This is a study of a nanobody against FliW, a flagellar biosynthesis protein from Arcobacteraceae; the sequence shown may be one domain of it. FliW proteins are best known for binding flagellin, the building block of the flagellar filament.

The site combines a strand surface (K20 to D23, F26, T28, and L37 to N40 nearby) with a loop, M80 to P83, that runs into a helix at I84 and E85. It therefore offers greasy side chains beside charges of both signs.

Target sequence: MYKIELPLLGFEDIKELEIKSLDENFLTIELNNNKNLNINLVNIDYFKKDTFNFDISDDILERMQIKNRDDFKIFFTVVMQKPIEDSIVNLAAPILINEKEKLIGQYVIKNRIPKLLTTLNQNSI

Starting nanobody: DVQLQESGGGLVQAGGSLRLSCAASGSISDFYIMGWWRQAPGKEREFVARITDSGNTRLADSVKGRFTISIDSAENTLALQMNRLKPEDTAVYYCFALGLPLYWGQGTQVTVSS

Predicted structure:
């Protein structure tokens, strides 16, 4: 059971959730113990190193109890498509997960980023 | 409401082979990711292998070179070929399939005797 420290967009009333790992890169989030309310996530490490860079403010790092890079993982929400490589990835509001402390949060990027959406194979949308 | 059913488990001597199958009640072509996790008694669940709808595979380091994951679209099954089995591979093996939502099988026991 993970505590939500930064509200999930569209699900701001939910305070806790379960995470189901598929492999090291893909997760599914189960909301309100309702298996029909799922959000799929992809790890930033699925993409080539340094493909997506953004800053996380100090207050967000503190709320998520993050002191260094090893304290958390960064995920993006993904809408599954067929084939899976055409799945749509939201780059504007990544999910931060602190596995040690069981904390999760959605961080809306405030800095300008080159692209708001991509696909898993990084085709232009 | 998809049902997943594993088969092919059993008792095998170390060094032997088993082939696990996972049958789906719906079309296997409807899933994005399918795979296997395992759980030994008293241990946490452990990732084994997964395959995507485009055929991309990933295996845990502990089983690379010994296990192969595949989809048989004609039989509508996911398979896990397990070769050179070790006592450490003893576990209940669960298949999973990510559609809308994530589905899990009931598990099949694999026991590897020394």
């Amino acid at each position: 059971m993970y505590k939500i420290e930064l509200p999930l967009l569209g699900f701001e009333d939910i305070k806790e959730l379960e995470i189901k790992s598929l492999d090291e890169n893909f997760l599914t989030i189960e909301l309100n113990n309702n298996k029909n309310l799922n959000i799929n996530l992809v790890n930033i490490d699925y993409f080539k190193k340094d493909t997506f860079n953004f800053d996380i403010s100090d207050d967000i790092l503190e709320r998520m109890q993050i002191k260094n890079r090893d304290d958390f993982k960064i995920f993006f929400t993904v809408v599954m498509q067929k084939p899976i490589e055409d799945s749509i990835v939201n780059l504007a509001a990544p999910i931060l997960i602190n596995e040690k402390e069981k904390l999760i949060g959605q961080y809306v990027i405030k800095n300008r980023i080159p692209k708001l959406l991509t696909t898993l194979n990084q085709n232009s949308i | 409401d998809v049902q997943l059913q594993e088969s092919g488990g059993g008792l095998v001597q170390a060094g032997g082979s088993l082939r696990l199958s996972c049958a789906a009640s719906g079309s296997i072509s409807d899933f994005y990711i399918m795979g296997w996790w395992r759980q030994a008694p008293g241990k946490e669940r452990e990732f084994v292998a997964r395959i995507t709808d485009s055929g991309n595979t990933r295996l845990a380091d502990s089983v690379k070179g010994r296990f192969t994951i595949s989809i048989d679209s004609a039989e509508n099954t996911l398979a896990l070929q397990m070769n050179r089995l070790k006592p450490e591979d003893t576990a209940v093996y669960y298949c999973f399939a990510l559609g809308l939502p994530l589905y899990w099988g009931q598990g099949t026991q694999v026991t590897v005797s020394s």

Residues are numbered sequentially along each chain, not by an antibody scheme. All structures and effects here are computed, not measured: each effect comes from comparing the interface scores that a structure prediction model gives. Each mutant is built on the incumbent, the best design so far, and takes its place only by ranking better.

## Y32E

Y32 lies in CDR1 of the nanobody. If glutamate takes its place, does the mutant rank above or below the incumbent, here the starting design?

It ranks far worse, so the incumbent stays. The tyrosine packs against the target's M80, Q81 and K82. With glutamate, the model finds no placement it trusts, so no new contacts can be read. The likely problem is the lost aromatic ring, which a possible attraction to K82 does not make up for.

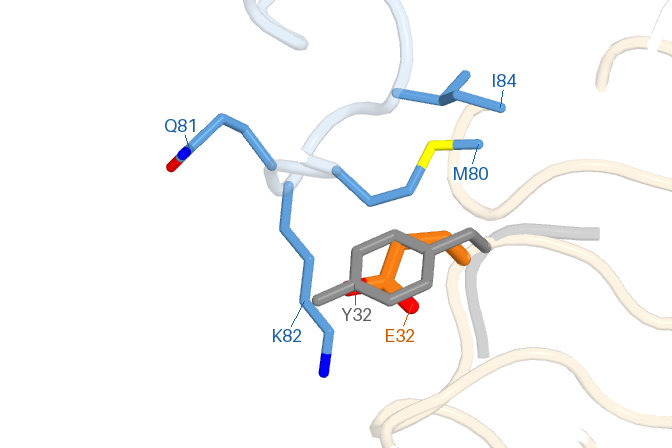
Close-up of Y32E near the target's M80, Q81, K82 and I84, with the old side chain gray, the new one orange and the target's residues blue. These views use one predicted model apiece and draw its polar contacts as dashes; the description keeps to bonds found in a majority of the models.

## S54L

S54 is a small polar residue in CDR2. What happens when it becomes leucine?

The replacement is predicted to be highly damaging, and the incumbent is kept. The serine hydrogen-bonds to the target's E85; the leucine mutant has no reliable pose. Leucine cannot form a side-chain hydrogen bond, which probably leaves it a poor partner for an acid.

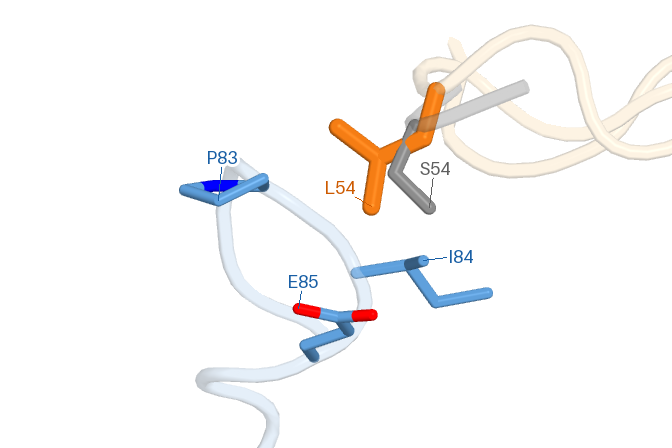
Close-up of S54L with the target's P83, I84 and E85.

## L102E

L102, in CDR3, is swapped for glutamate. Is this expected to help or hurt?

It is expected to hurt badly, and the incumbent remains. The leucine packs on K20, L22 and T28 of the target, whereas the glutamate version gives no dependable pose. A plausible reason is that a charged side chain suits the greasy contact with L22 poorly, even with K20 close by.

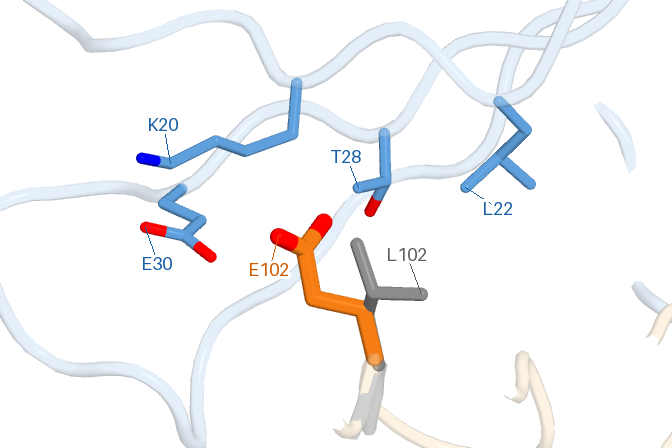
Close-up of L102E, the mutant laid onto the earlier design's pose, with the target's K20, L22, T28 and E30.

## F31Q, T52A and S54M

Three replacements arrive together: F31Q in CDR1, with T52A and S54M in CDR2. Does the trio come out ahead?

No, it comes out behind in the prediction, though less drastically than a collapse, and the incumbent holds. The nanobody moves to a different pose. Before, F31's backbone hydrogen-bonds to the target's K82, T52 packs on I84, and S54 hydrogen-bonds to E85. Afterwards Q31 packs on V108, A52 makes only slight contact with L116, and M54 has no lasting contact. The old anchors are lost together, so no single replacement can be blamed.

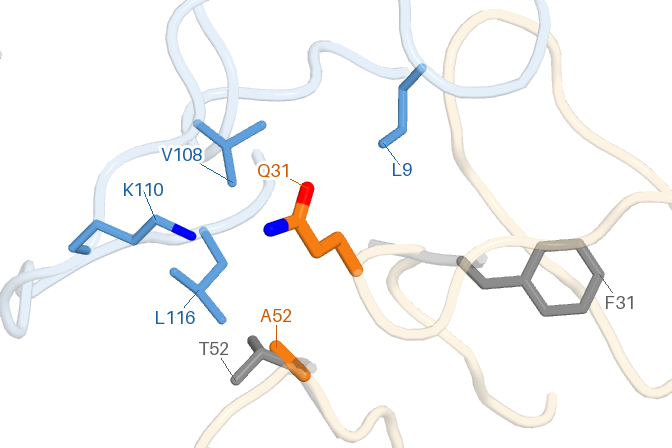
Close-up of F31Q and T52A, the old binder laid onto the new pose, with the target's L9, V108, K110 and L116.

## R58Y

At the edge of CDR2 sits R58. Would tyrosine serve as well there?

By the model, this mutant is much less likely to bind, and the incumbent stays. The arginine packs on the target's E24 and forms a salt bridge with it; tyrosine brings a ring but no positive charge, and no confident placement results. The contacts alone do not settle why the drop is so large.

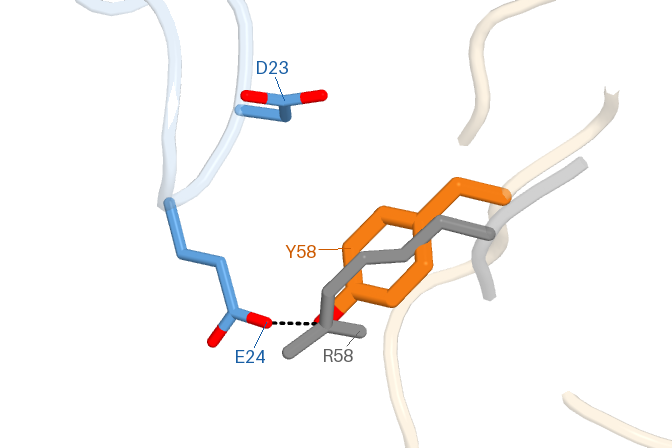
Close-up of R58Y with the target's D23 and E24.

## Y32G and P101F

Y32 now becomes glycine while P101, in CDR3, becomes phenylalanine. Which way does the pair go?

It ranks far worse, leaving the incumbent in place. Y32 gives up its packing on M80, Q81 and K82, while P101 had only faint contact with the target's K35 and N38. No trustworthy pose emerges. Glycine has no side chain to replace the ring, a likely weakness, but the pair does not show what P101F does alone.

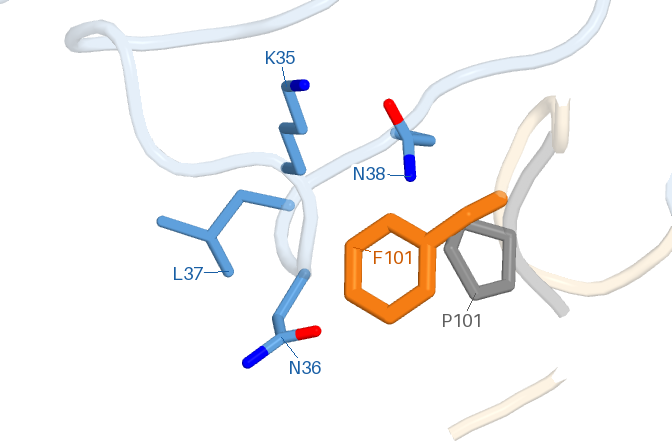
Close-up of P101F, the mutant laid onto the earlier design's pose, with the target's K35, N36, L37 and N38.

## S29L, F31W and Y32D

Three neighbors in CDR1 change at once: S29L, F31W and Y32D. Can the loop absorb them?

Apparently not: the combination is predicted to be severely damaging, and the incumbent survives. In it, the backbones of S29 and F31 hydrogen-bond to the target's K82, and Y32 packs on M80, Q81 and K82. The mutant has no pose worth reading. Losing the ring at position 32 again seems a likely contributor, but the three effects cannot be separated.

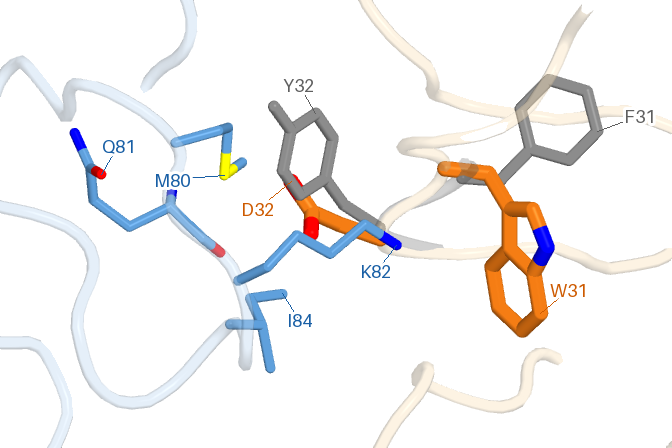
Close-up of Y32D and F31W, the mutant laid onto the earlier design's pose, with the target's M80, Q81, K82 and I84.

## S29H, R58M and P101F

Here S29H in CDR1, R58M in CDR2 and P101F in CDR3 are combined. Does the mutant gain or lose?

It ranks better and becomes the new incumbent. H29 keeps the backbone hydrogen bond to the target's K82. M58 gives up the salt bridge with E24 but packs on D23 and E24, so a positive charge at 58 is evidently not essential. F101 packs on K35 and N36, where proline made only slight contact. That larger surface may help, though the gain belongs to the trio.

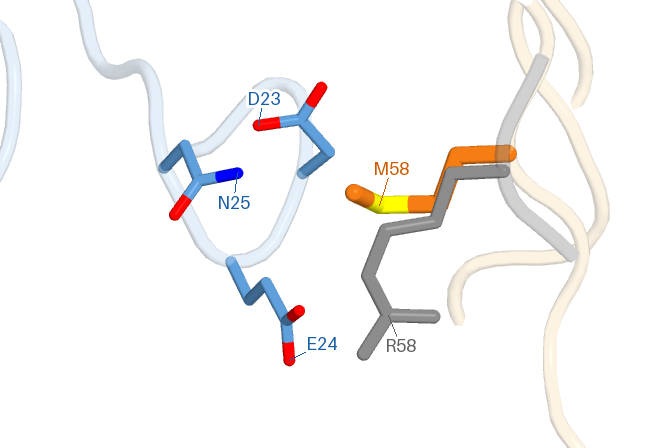
Close-up of R58M with the target's D23, E24 and N25.

## F31W and L98I

On the new incumbent, F31 becomes tryptophan and L98, in CDR3, becomes isoleucine. Are two such conservative replacements tolerated?

They are not; the mutant comes out far behind, and the incumbent is unchanged. F31 contributes a backbone hydrogen bond to the target's K82, and L98 packs on L22 and N40. Both replacements stay hydrophobic, yet the model gives no firm pose. The contacts do not say which one matters more, or why.

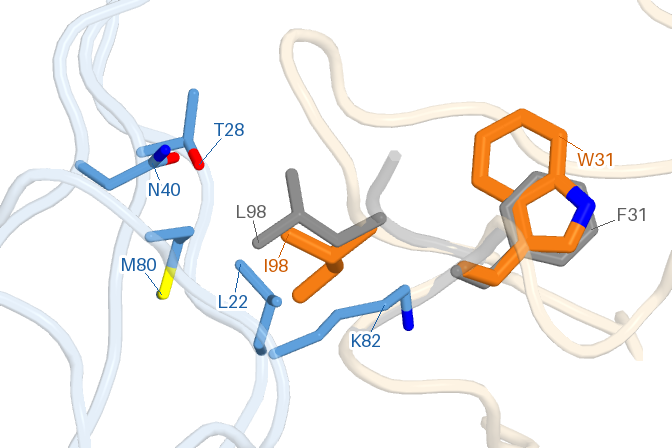
Close-up of L98I and F31W, the mutant laid onto the earlier design's pose, with the target's L22, T28, N40, M80 and K82.

## L100D

L100 in CDR3 is exchanged for aspartate. Does a charge here help or hurt?

It is expected to help, and the mutant becomes the incumbent. Yet little changes at the interface: leucine and aspartate alike make only glancing contact with the target's N38. The contacts therefore leave the gain unexplained. At most, this poorly buried position seems to accept a charge.

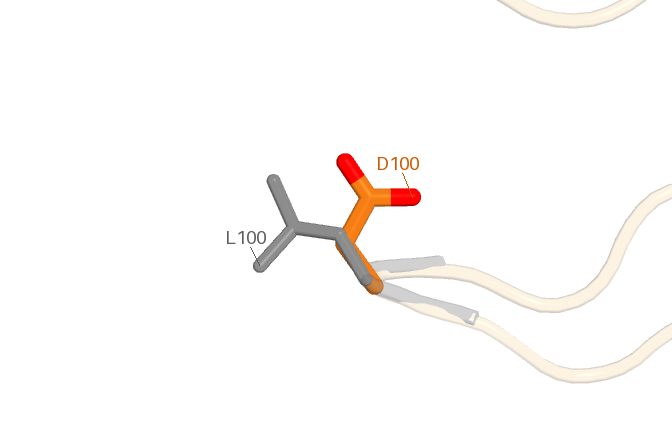
Close-up of L100D, with no target residue close enough to be drawn.

## H29S

What if H29 returns to serine, with everything else in the incumbent kept?

The mutant ranks about the same, so the incumbent stays. Either residue makes its backbone hydrogen bond to the target's K82, which plausibly explains why the side chain makes so little difference. In this setting, histidine at 29 is neither a clear asset nor a burden.

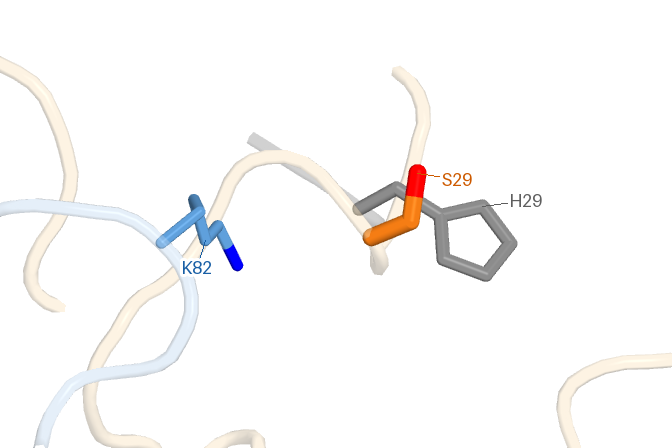
Close-up of H29S with the target's K82.

## Y32S and D53I

Y32S in CDR1 is paired with D53I in CDR2. How does this mutant fare?

It is much less likely to bind, by the model, and the incumbent is retained. Y32 packs on M80, Q81 and K82. D53 forms a salt bridge with the target's K82, packs on P83 and I84, and hydrogen-bonds to the backbone of I84, despite lying near the like-charged E85. The mutant yields no reliable pose. Serine lacks the ring and isoleucine lacks the charge, so both losses may count.

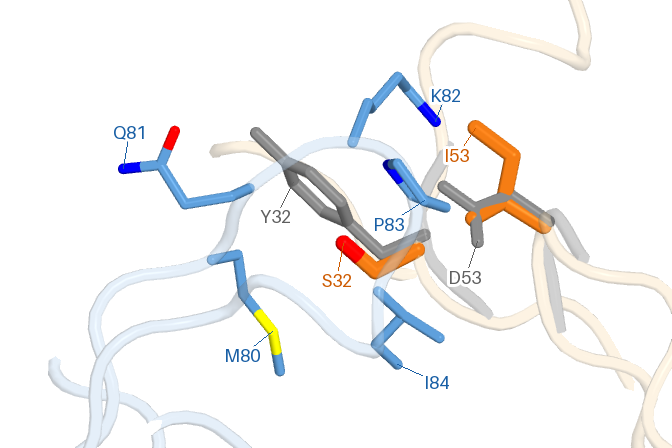
Close-up of D53I and Y32S, the mutant laid onto the earlier design's pose, with the target's M80, Q81, K82, P83 and I84.

## F31Y, Y32L and D100S

This time F31Y and Y32L change CDR1, and D100S changes CDR3. Better or worse?

Far worse, and the incumbent carries on. F31's backbone bond to K82 and Y32's packing on M80, Q81 and K82 can no longer be traced, since no placement is convincing; D100 barely met N38 to begin with. Leucine is greasy but not aromatic, which hints that position 32 needs more than hydrophobicity. The shared outcome keeps that tentative.

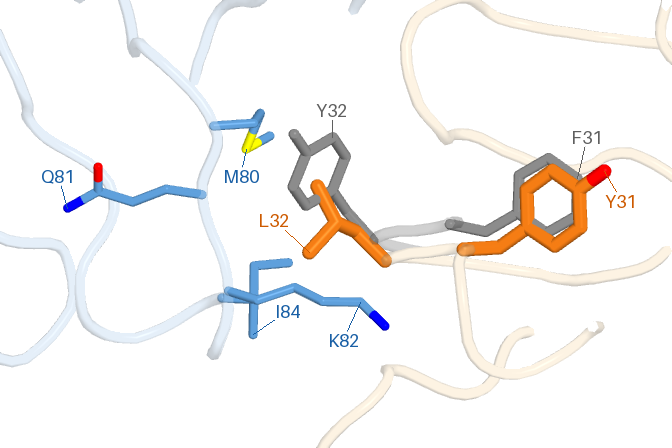
Close-up of Y32L and F31Y with the target's M80, Q81, K82 and I84.

## F31H and D100Y

F31 becomes histidine and D100 becomes tyrosine. Is the pair tolerated?

It is predicted to be strongly damaging, so the incumbent stands. Oddly, H31 keeps the backbone hydrogen bond to the target's K82. Y100 has no steady contact, but D100 had only a faint one with N38. These contacts do not account for so large a drop.

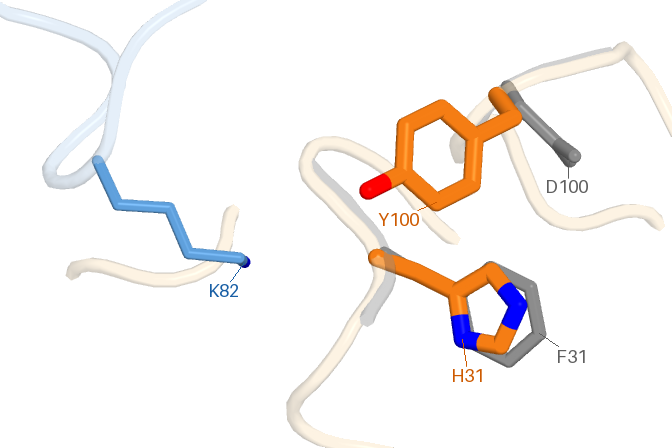
Close-up of F31H and D100Y with the target's K82.

## D100L and F101P

Two adjacent CDR3 residues now change, D100L and F101P. Does the loop benefit?

The pair ranks worse, though not by the largest margin, and the incumbent remains. F101 packs on the target's N36, while P101 only grazes N36 and N38. L100 has no steady contact, and I33 in CDR1 loses its packing on L22. Proline's smaller side chain may be part of the cost, but D100L shares the result.

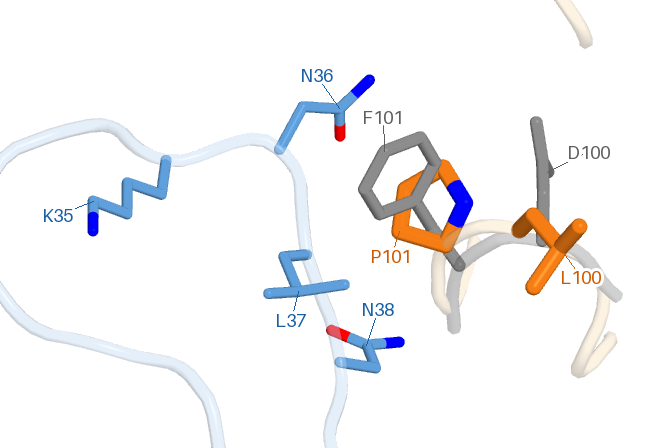
Close-up of F101P and D100L with the target's K35, N36, L37 and N38.

## D53A and F101D

D53 is cut back to alanine, and F101 becomes aspartate. What does the model expect?

It expects a large loss, and the incumbent is kept. D53 brings its salt bridge with K82, packing on P83 and I84, and a hydrogen bond to the backbone of I84; F101 packs on N36. The mutant has no dependable pose. Alanine can offer neither the charge nor the side-chain hydrogen bond, a likely handicap, though F101D may also contribute.

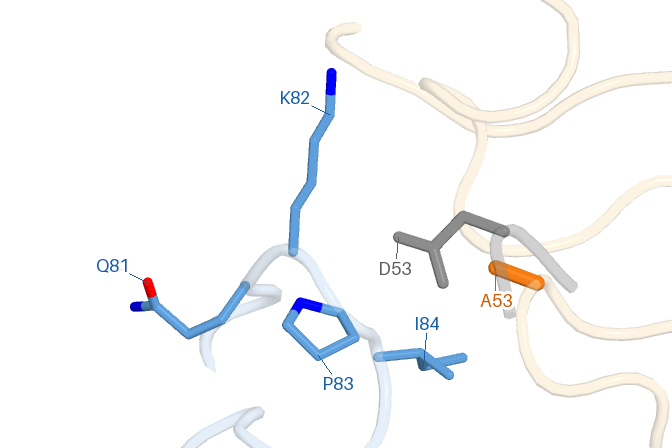
Close-up of D53A with the target's Q81, K82, P83 and I84.

## F31D, I33T and D53T

The next mutant combines F31D and I33T in CDR1 with D53T in CDR2. Does it hold its place?

It falls far behind in the prediction, and the incumbent is untouched. I33 packs on the target's L22, F26 and I84, F31 supplies a backbone bond to K82, and D53 pairs with K82. None of this can be confirmed in the mutant, whose pose is unreliable. Threonine is less greasy than isoleucine and lacks aspartate's charge, so either swap could hurt.

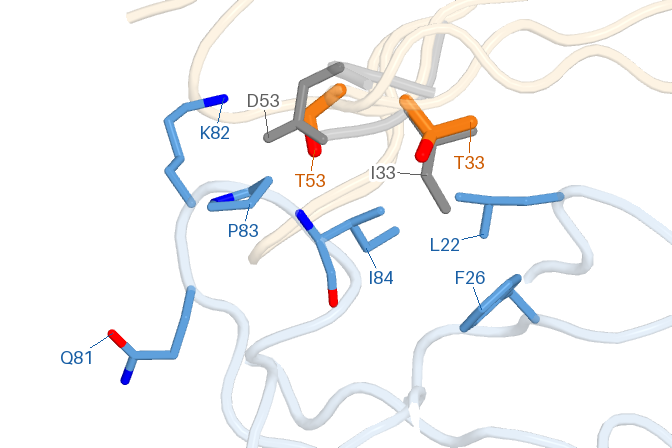
Close-up of D53T and I33T, the mutant laid onto the earlier design's pose, with the target's L22, F26, Q81, K82, P83 and I84.

## T52F and F101L

T52 in CDR2 becomes phenylalanine, and F101 in CDR3 becomes leucine. Where does this pair land?

It ranks better and takes over as the incumbent. T52 packs only on I84, whereas F52 packs on F26, Y46 and I84 of the target. L101 still packs on N36. Y32 gains packing on I84, while I33 loses its contact with L22. The wider greasy contact at 52 is a likely source of the gain, but the pair does not isolate it.

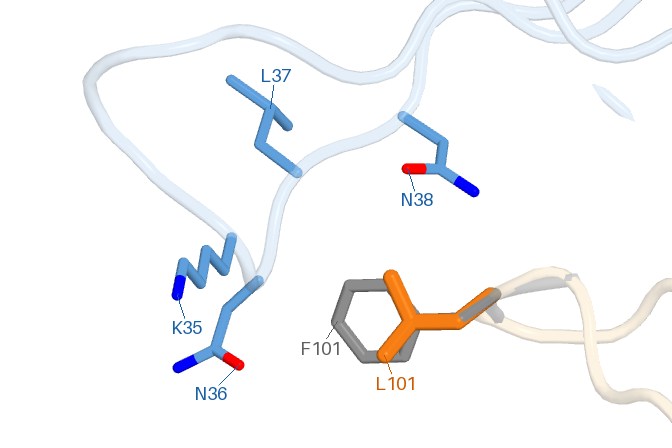
Close-up of F101L with the target's K35, N36, L37 and N38.

## What this target wants from a binder

The last incumbent is the best design overall, and it ranks far better than the start. It differs by S29H, T52F, R58M, L100D and P101L.

Final nanobody: DVQLQESGGGLVQAGGSLRLSCAASGSIHDFYIMGWWRQAPGKEREFVARIFDSGNTMLADSVKGRFTISIDSAENTLALQMNRLKPEDTAVYYCFALGDLLYWGQGTQVTVSS

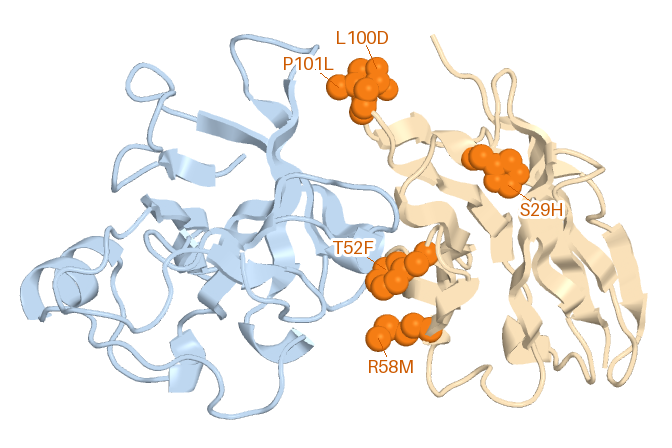
The whole final complex, target pale blue and binder pale orange, with the side chains that differ from the start as orange spheres.

The predictions favor an aromatic ring at 32, over the target's M80 to K82 loop. Glutamate alone fails there, and glycine, aspartate, serine and leucine all fail in company. Aspartate at 53, paired with K82, also looks worth keeping, although its replacements were never tried alone. Serine at 54 suits E85; leucine there is predicted to be very costly.

On the strand side, a greasy residue at 102 fits L22, and glutamate is to be avoided. Leucine at 98 and isoleucine at 33 also pack there, but their replacements were tested only in combinations. At 52, a large aromatic side chain appears to suit F26, Y46 and I84.

Position 58 accepts methionine but not tyrosine, so bulk or charge alone is no guide. At 101, phenylalanine and leucine both appear in better-ranking designs, while proline and aspartate appear in losing pairs. Aspartate at 100 is favored for reasons the contacts do not reveal. Position 29 takes serine or histidine equally well. Phenylalanine at 31 is best left alone: every mutant that changes it ranks worse, though always alongside other replacements.